Fitting a nanobody to a DUF2442 protein from Anaerolinea

How do you bind a surface whose chemistry changes every few residues? Our target, a DUF2442 domain-containing protein from Anaerolinea, offers a site where acidic side chains, basic side chains, greasy patches and exposed backbone sit close together. A binder that covers those polar groups must replace the water it pushes away. Every structure here is a computed model, and every binding outcome is a prediction drawn from such models.

The target sequence is: MSTLVNEIQQARAQSVRITEDMLVVELTDGRVISVPLAWYPRLWYGSESERAHFEIIGEGEYIHWPELDEDLSVSGILKGRRSLENPESLKKWLAKRQK

The starting nanobody is: DVQLVESGGGLVQAGGSLRVSCAASGRTFRTKSMGWFRQAPGKEREFVAAIRWSGGSTYYADSVKGRFTISRDSAKNTVYLQMNSLKPEDTAVYYCAASGLPARGGYDFEIIFAYWGQGTQVTVSS

Here is the predicted structure of the unmutated complex.
């Protein structure tokens, strides 16, 4: 397995930008992927400051939101995957979030 | 490390129900989530359901939502999959899996599980 080919073909996040309705991820290979924020309800229901507080981890394989206790796999974003969280468990999490 | 033992598989008619169980032993303290996968003959193994050990958040593949329920008994270090309204398409070997990562909705679940059971056969007859 060639290390160079593997690194070029692996999807890794380089930067993240969040608009009012979109998650935009720039990849190290130059692609820019934009997906609806509503695909990830914890992000959708989070505050602007909570959404802005993210960390790119796993050498770009994951994006972590510590205040929302949510991670997105870059591979999952590329596969078009939405959150698989059960709506009932999401409601419990939302209920625990008091301001 | 963690050992996982599934039980409860069997033959059931379409429309029926079955509960499979997975008992965890060993270093279960380090397990942050558990889940179920399945593999039908000639197909790739696919994610079915996961549960976060702390807090009990649950996650389901679209193909089983509303029919399957994952639950846990922390006193017994056991996770269950209650399968209702079974269809012949649910026929597969069901594998229990465990992760050192807490389950999260945006994960690609196929890549975060490190420990696997031997599987239990579920066969749904038409």

Numbering runs sequentially along each chain, without an antibody scheme. At the start, the binder's CDR3 lies along the target strand from D69 to S73 and reaches the basic K79 and R81, while CDR2 and nearby framework meet the target loop around L84. Each round makes substitutions in the binder and is compared with the best design so far, which we call the reference.

We begin with L101Y, which is predicted to diminish binding sharply. Binder L101, in CDR3, has no steady contact with the target, and the tyrosine variant gives no reliable model of the complex. The contacts offer no explanation, and we keep the starting design.

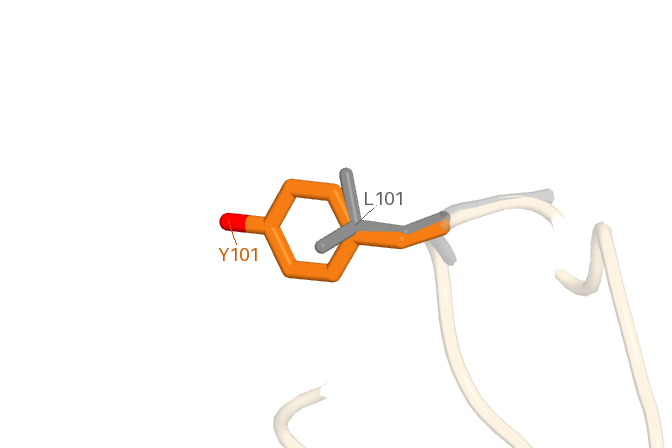
L101Y overlaid on the reference pose, with the old side chain gray and the new one orange; target residues, blue in these close-ups, are too distant to appear here. Only one of the repeated predictions is pictured each time, with dashes for its possible hydrogen bonds; the text goes by what most predictions agree on, which may be fewer bonds.

Round two combines T31V and S33A in CDR1 with L101Y and F109Y in CDR3, and the result is expected to be a much weaker binder. Only F109 has a steady contact to lose, against target L84. A hydroxyl might suit that greasy spot poorly, but without a dependable pose we cannot assign blame.

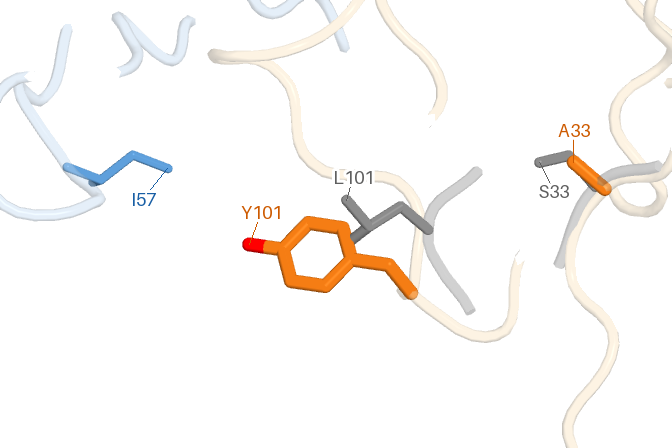
L101Y and S33A overlaid on the reference pose, with target I57.

Next, G105F is predicted to diminish binding greatly. The backbone of this CDR3 glycine hydrogen-bonds to target E70 and L84. The variant finds no convincing pose, plausibly because so close an approach leaves no room for a ring.

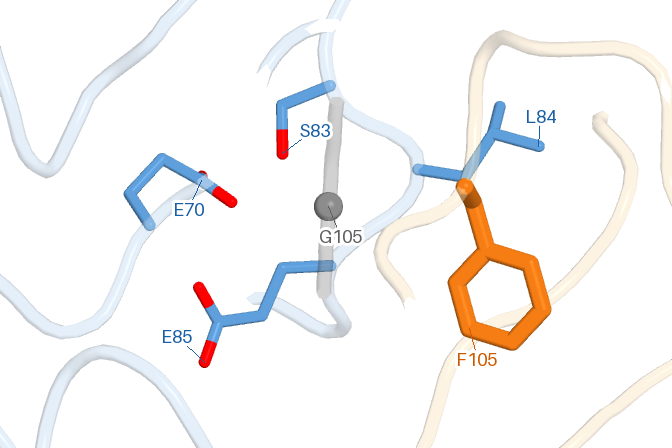
G105F overlaid on the reference pose, with target E70, S83, L84 and E85.

With F29S, G100N, Y107F and F109E, we expect a far weaker binder, and no clear pose emerges. Binder F29 and G100 make no steady target contacts. However, Y107F removes the hydroxyl of a residue that hydrogen-bonds to target D71, and F109E puts a charge where a ring meets target L84. Either could be costly.

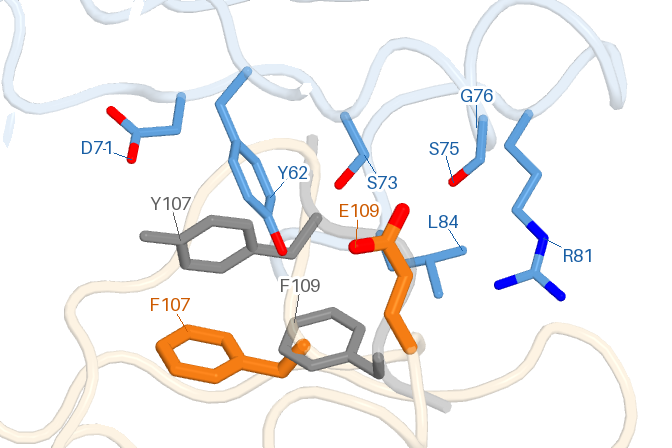
Y107F and F109E overlaid on the reference pose, with target Y62, D71, R81 and L84 among the residues shown.

Round five, E110Q in CDR3, is predicted to boost binding. The glutamate forms a salt bridge with target R81, whereas the neutral glutamine only grazes it. The contacts do not explain the gain, though they suggest this ion pair is dispensable here. The variant becomes the reference.

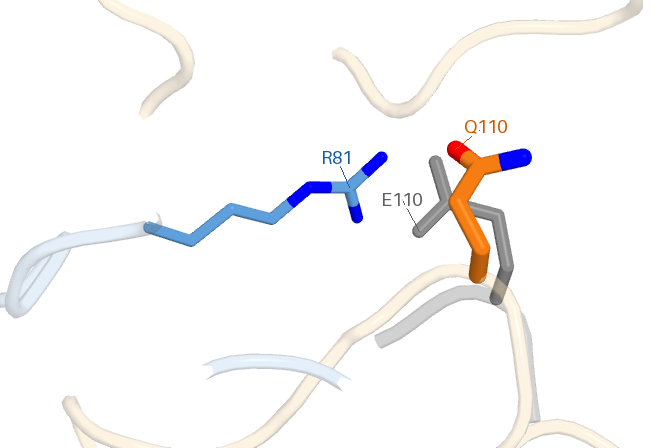
E110Q beside target R81.

On this background, L101Y is expected to give a much weaker binder. As before, the leucine has no steady partner and the tyrosine variant cannot be placed with confidence, so neutralizing binder position 110 does not make it acceptable.

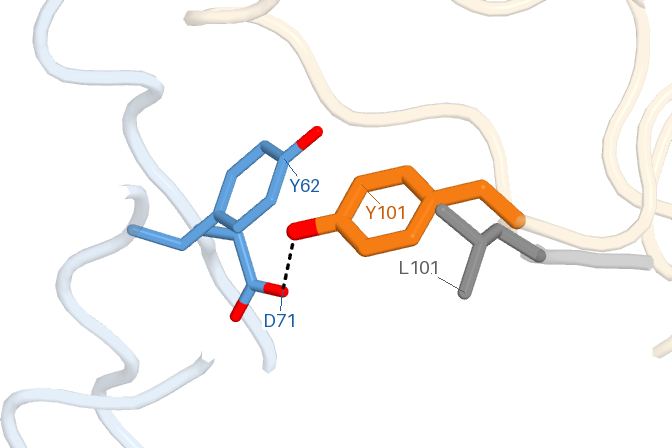
L101Y with target Y62 and D71.

Now take R30S, Y107V, Q110E and I112L, which together are predicted to diminish binding severely. Binder R30 has no steady contact, and Q110 and I112 merely brush the target. Valine cannot reproduce the reach of Y107 across target Y62 and D71, a possible cause, but there is no trustworthy pose to check.

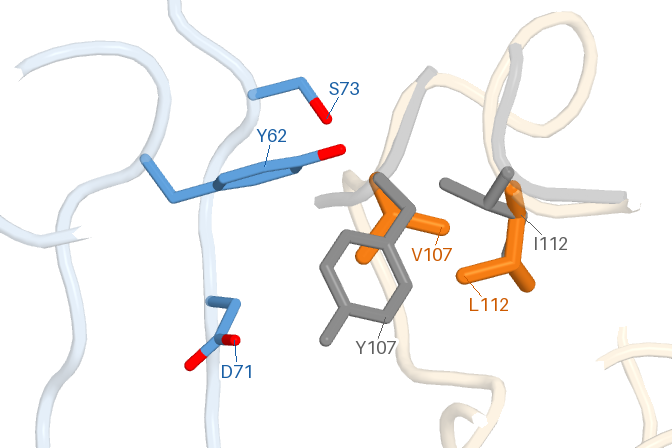
Y107V and I112L overlaid on the reference pose, with target Y62, D71 and S73.

Round eight brings I111E in CDR3, and this design is expected to be a stronger binder. Isoleucine just skims target Y62 and S75, while glutamate hydrogen-bonds to both. A carboxylate seems a better neighbor for their hydroxyls than a hydrocarbon does. We carry E111 forward.

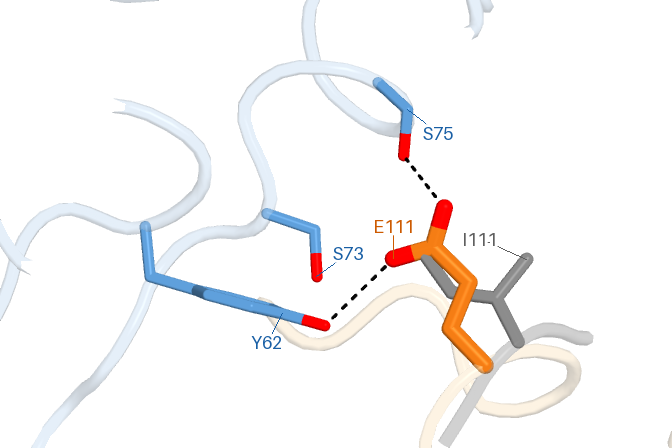
I111E with target Y62, S73 and S75.

For S57Y, G106D, Y107R and F109I, the prediction is greatly diminished binding, with no settled pose. Binder S57 in CDR2 is only lightly engaged, but the others hold the center of the site. The backbone of G106 pairs with target D71 and S73, so an aspartate might crowd that pairing, even as the rings at 107 and 109 disappear.

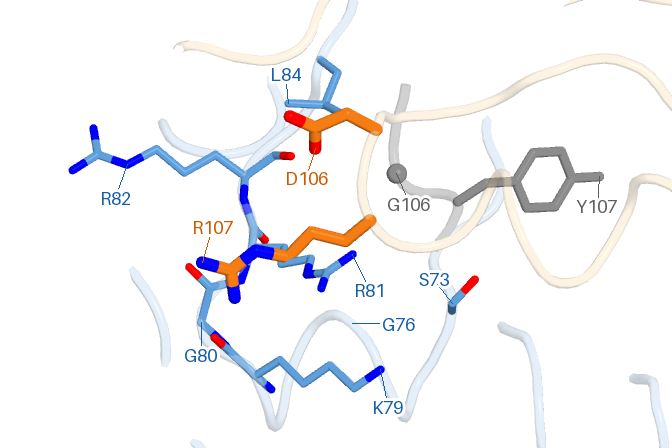
G106D and Y107R overlaid on the reference pose, with target S73, K79, R81 and L84 among the residues shown.

Round ten tries S57N, Y59S, G106S and Y107I, and is expected to yield a far weaker binder. Serine gives up the ring that binder Y59 rests against target L84 and E85, while the strand contacts of G106 and Y107 are also put at risk. The complex is too uncertain to separate these effects.

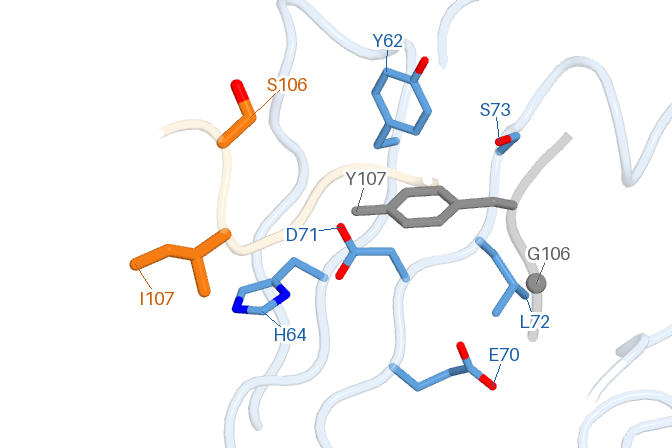
G106S and Y107I overlaid on the reference pose, with target Y62, H64 and E70 through S73.

Then come L101Y, R104G, Y107M and Q110E, a set predicted to boost binding. Binder Y101 now packs against target I57, G58 and Y62. M107 gives up tyrosine's hydrogen bond to target D71 but extends its packing from Y62 and D71 to L72 and S73. E110 restores the salt bridge to target R81.

Meanwhile, G104 abandons arginine's salt bridges to target D69 and D71. Binder R52, already paired with D69, adds D71 and is no longer close to the like-charged target R42. Hydrogen bonds from binder G106 to target E70 and from binder E111 to target S75 are lost.

Notice that L101Y, harmful alone, is accommodated here. Perhaps the smaller residues at 104 and 107 let the loop make room for it. No single substitution can claim the credit, and all four enter the reference.

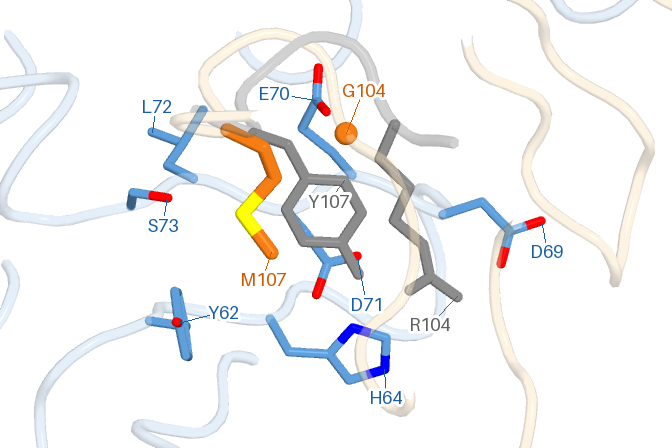
Y107M and R104G with target Y62, H64 and D69 through S73.

R52Y, in CDR2, is predicted to diminish binding drastically. The arginine forms salt bridges with target D69 and D71 and hydrogen-bonds to the D69 backbone. Tyrosine cannot supply that charge, and no reliable pose remains. With R104 gone, the acidic patch probably depends on R52.

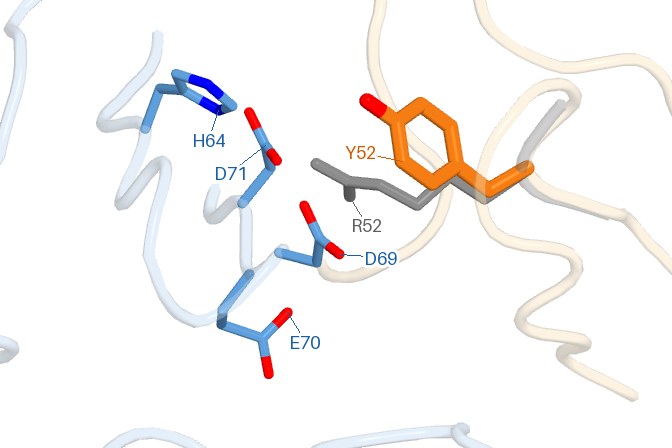
R52Y overlaid on the reference pose, with target H64, D69, E70 and D71.

With G55S, also in CDR2, we expect a stronger binder. Neither glycine nor serine makes steady contact, but nearby binder S57 gains a hydrogen bond to target R42. The effect appears indirect, perhaps because serine restricts a flexible loop. S55 joins the reference.

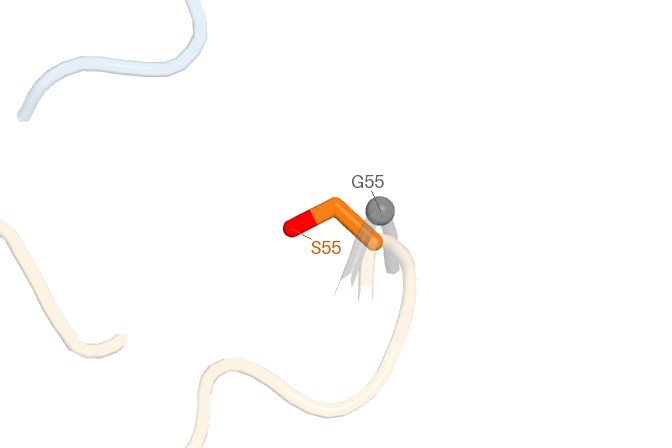
G55S, with no target residue near enough to be drawn.

Round fourteen groups A103F, G104R, M107I and E111I, and is predicted to diminish binding heavily. It adds bulk at binder positions 103 and 104, which lightly touch target D71, puts a branched side chain in place of the well-packed methionine, and removes a carboxylate. Without a credible pose, the cause stays open.

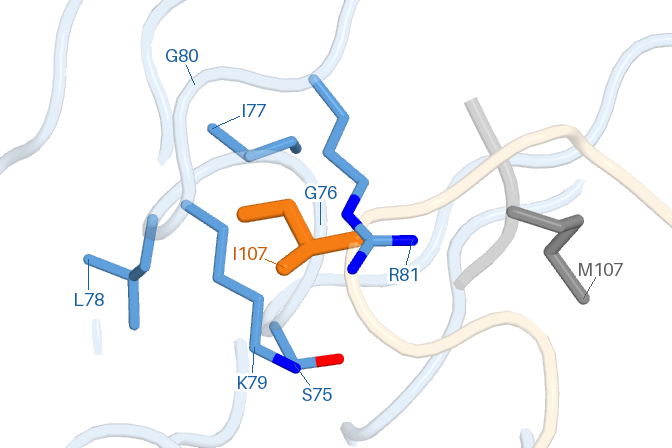
M107I overlaid on the reference pose, with target S75 through R81.

G105T is expected to make a much weaker binder. Threonine gains contacts, including packing on target E70 and S83 and hydrogen bonds to E70 and D71. Yet its backbone bond to target L84 goes, as do those from binder G106 to target D71 and S73 and from binder T58 to target S89. As with phenylalanine, a side chain here seems to disturb the close fit.

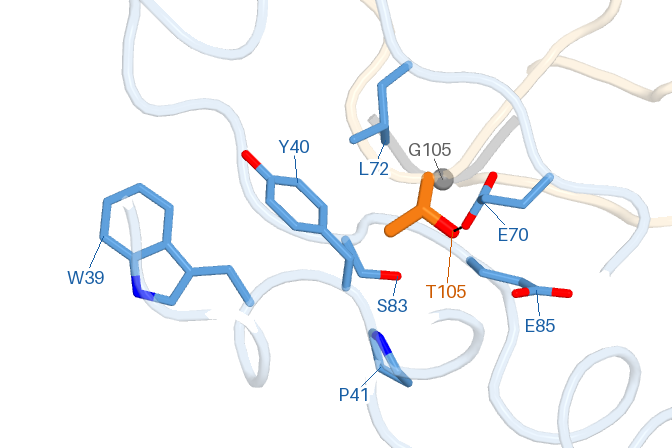
G105T with target Y40, E70, L72, S83 and E85 among the residues shown.

Next, M107Y is predicted to diminish binding. Tyrosine packs on the same target residues as methionine, Y62 and D71 through S73. Despite small gains elsewhere, binder Y101 loses target I57, binder P102 loses target D71, and binder R52 loses its bond to the D69 backbone. Flexible methionine may accommodate its neighbors better, and it stays.

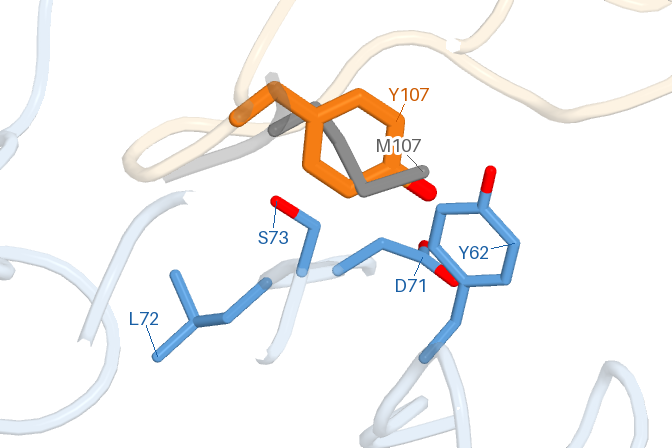
M107Y with target Y62, D71, L72 and S73.

The G106H variant is expected to be a far weaker binder. Histidine reaches in among target Y40, L72, G76, I77 and R81 and makes new hydrogen bonds. But glycine's backbone pairing with the strand is lost, and binder M107 comes away from target Y62, D71 and L72. The new contacts apparently cost the loop its alignment.

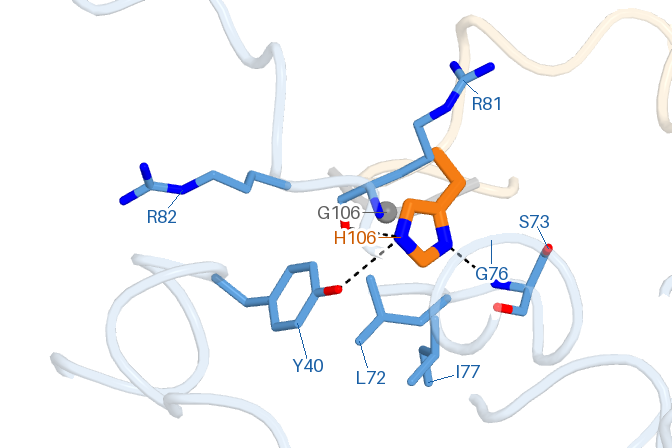
G106H with target Y40, L72, S73, G76, I77, R81 and R82.

Together, R52M, S57R, T58H and M107S are predicted to diminish binding steeply, leaving no dependable pose. They remove the charge facing target D69 and D71, put an arginine near target R42, replace a threonine that hydrogen-bonds to target N86 and S89, and shorten the methionine. Any of these could contribute.

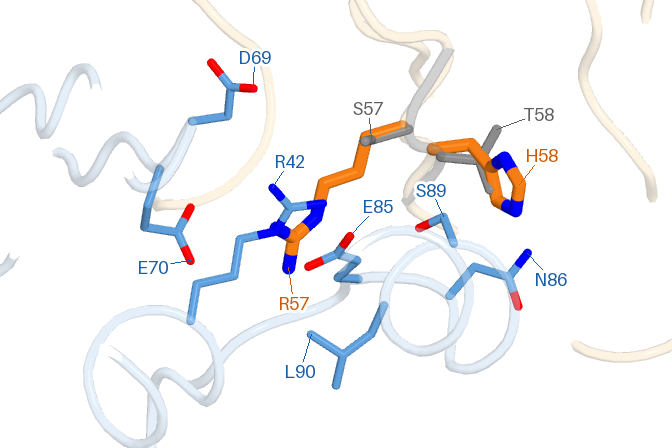
S57R and T58H overlaid on the reference pose, with target R42, E85, N86 and S89 among the residues shown.

Round nineteen, E111I, is expected to produce a much weaker binder, with no well-defined pose. By now the glutamate only brushes target Y62, S75 and K79, so contacts alone do not explain so large a loss. The direction agrees with round eight, suggesting that this polar, partly basic neighborhood prefers the acid.

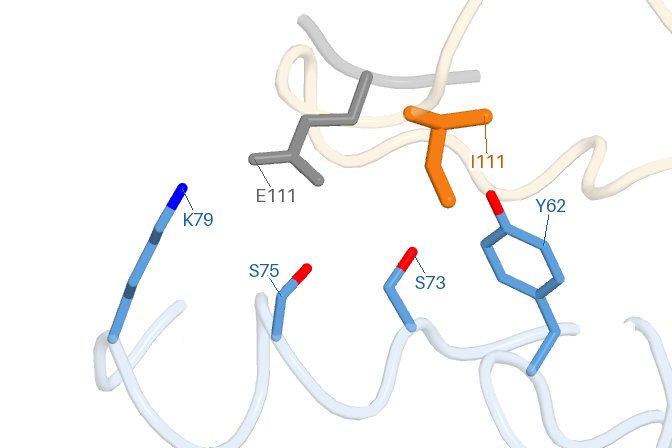
E111I overlaid on the reference pose, with target Y62, S73, S75 and K79.

The best design is therefore the reference from round thirteen, carrying G55S, L101Y, R104G, Y107M and I111E. Its interface is modeled with confidence, and it is expected to be a far stronger binder than the start.

Its sequence is: DVQLVESGGGLVQAGGSLRVSCAASGRTFRTKSMGWFRQAPGKEREFVAAIRWSSGSTYYADSVKGRFTISRDSAKNTVYLQMNSLKPEDTAVYYCAASGYPAGGGMDFEEIFAYWGQGTQVTVSS

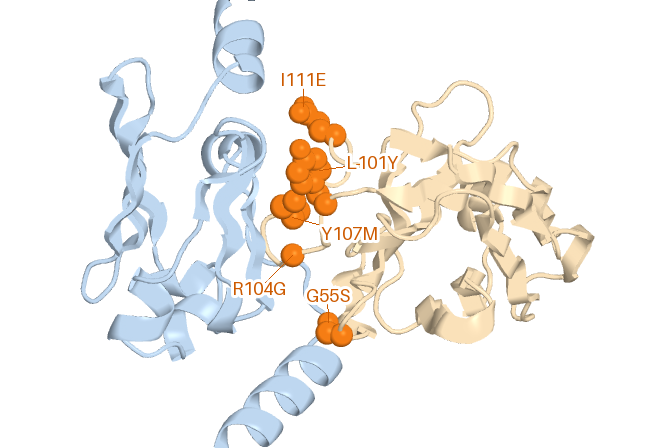
The whole final complex, with the target pale blue, the binder pale orange and side chains that differ from the start as orange spheres.

So what does this target want? The predictions favor a CDR3 whose backbone lies close against the target strand from E70 to S73, with glycines at binder positions 105 and 106. Beside them, they favor flexible M107 and, in the company of G104 and M107, a tyrosine at 101 reaching target I57 and Y62.

They also favor matched charges: binder R52 at target D69 and D71, and binder E111 near target Y62, S75 and K79. Binder D108 bridges target K79 and R81, though it is never varied, while the charge at binder 110 appears negotiable. Binder S55 seems to help S57 reach target R42. Binder F47, Y59 and F109 surround target L84, and the backbones of binder T58 and Y60 hold that same loop, although none of these is tested alone.

The models argue against side chains at 105 or 106, against losing the charge at 52 or 111, and against tyrosine at 101 without its accompanying substitutions. Above all, they disfavor extra side-chain contacts that come at the expense of backbone pairing.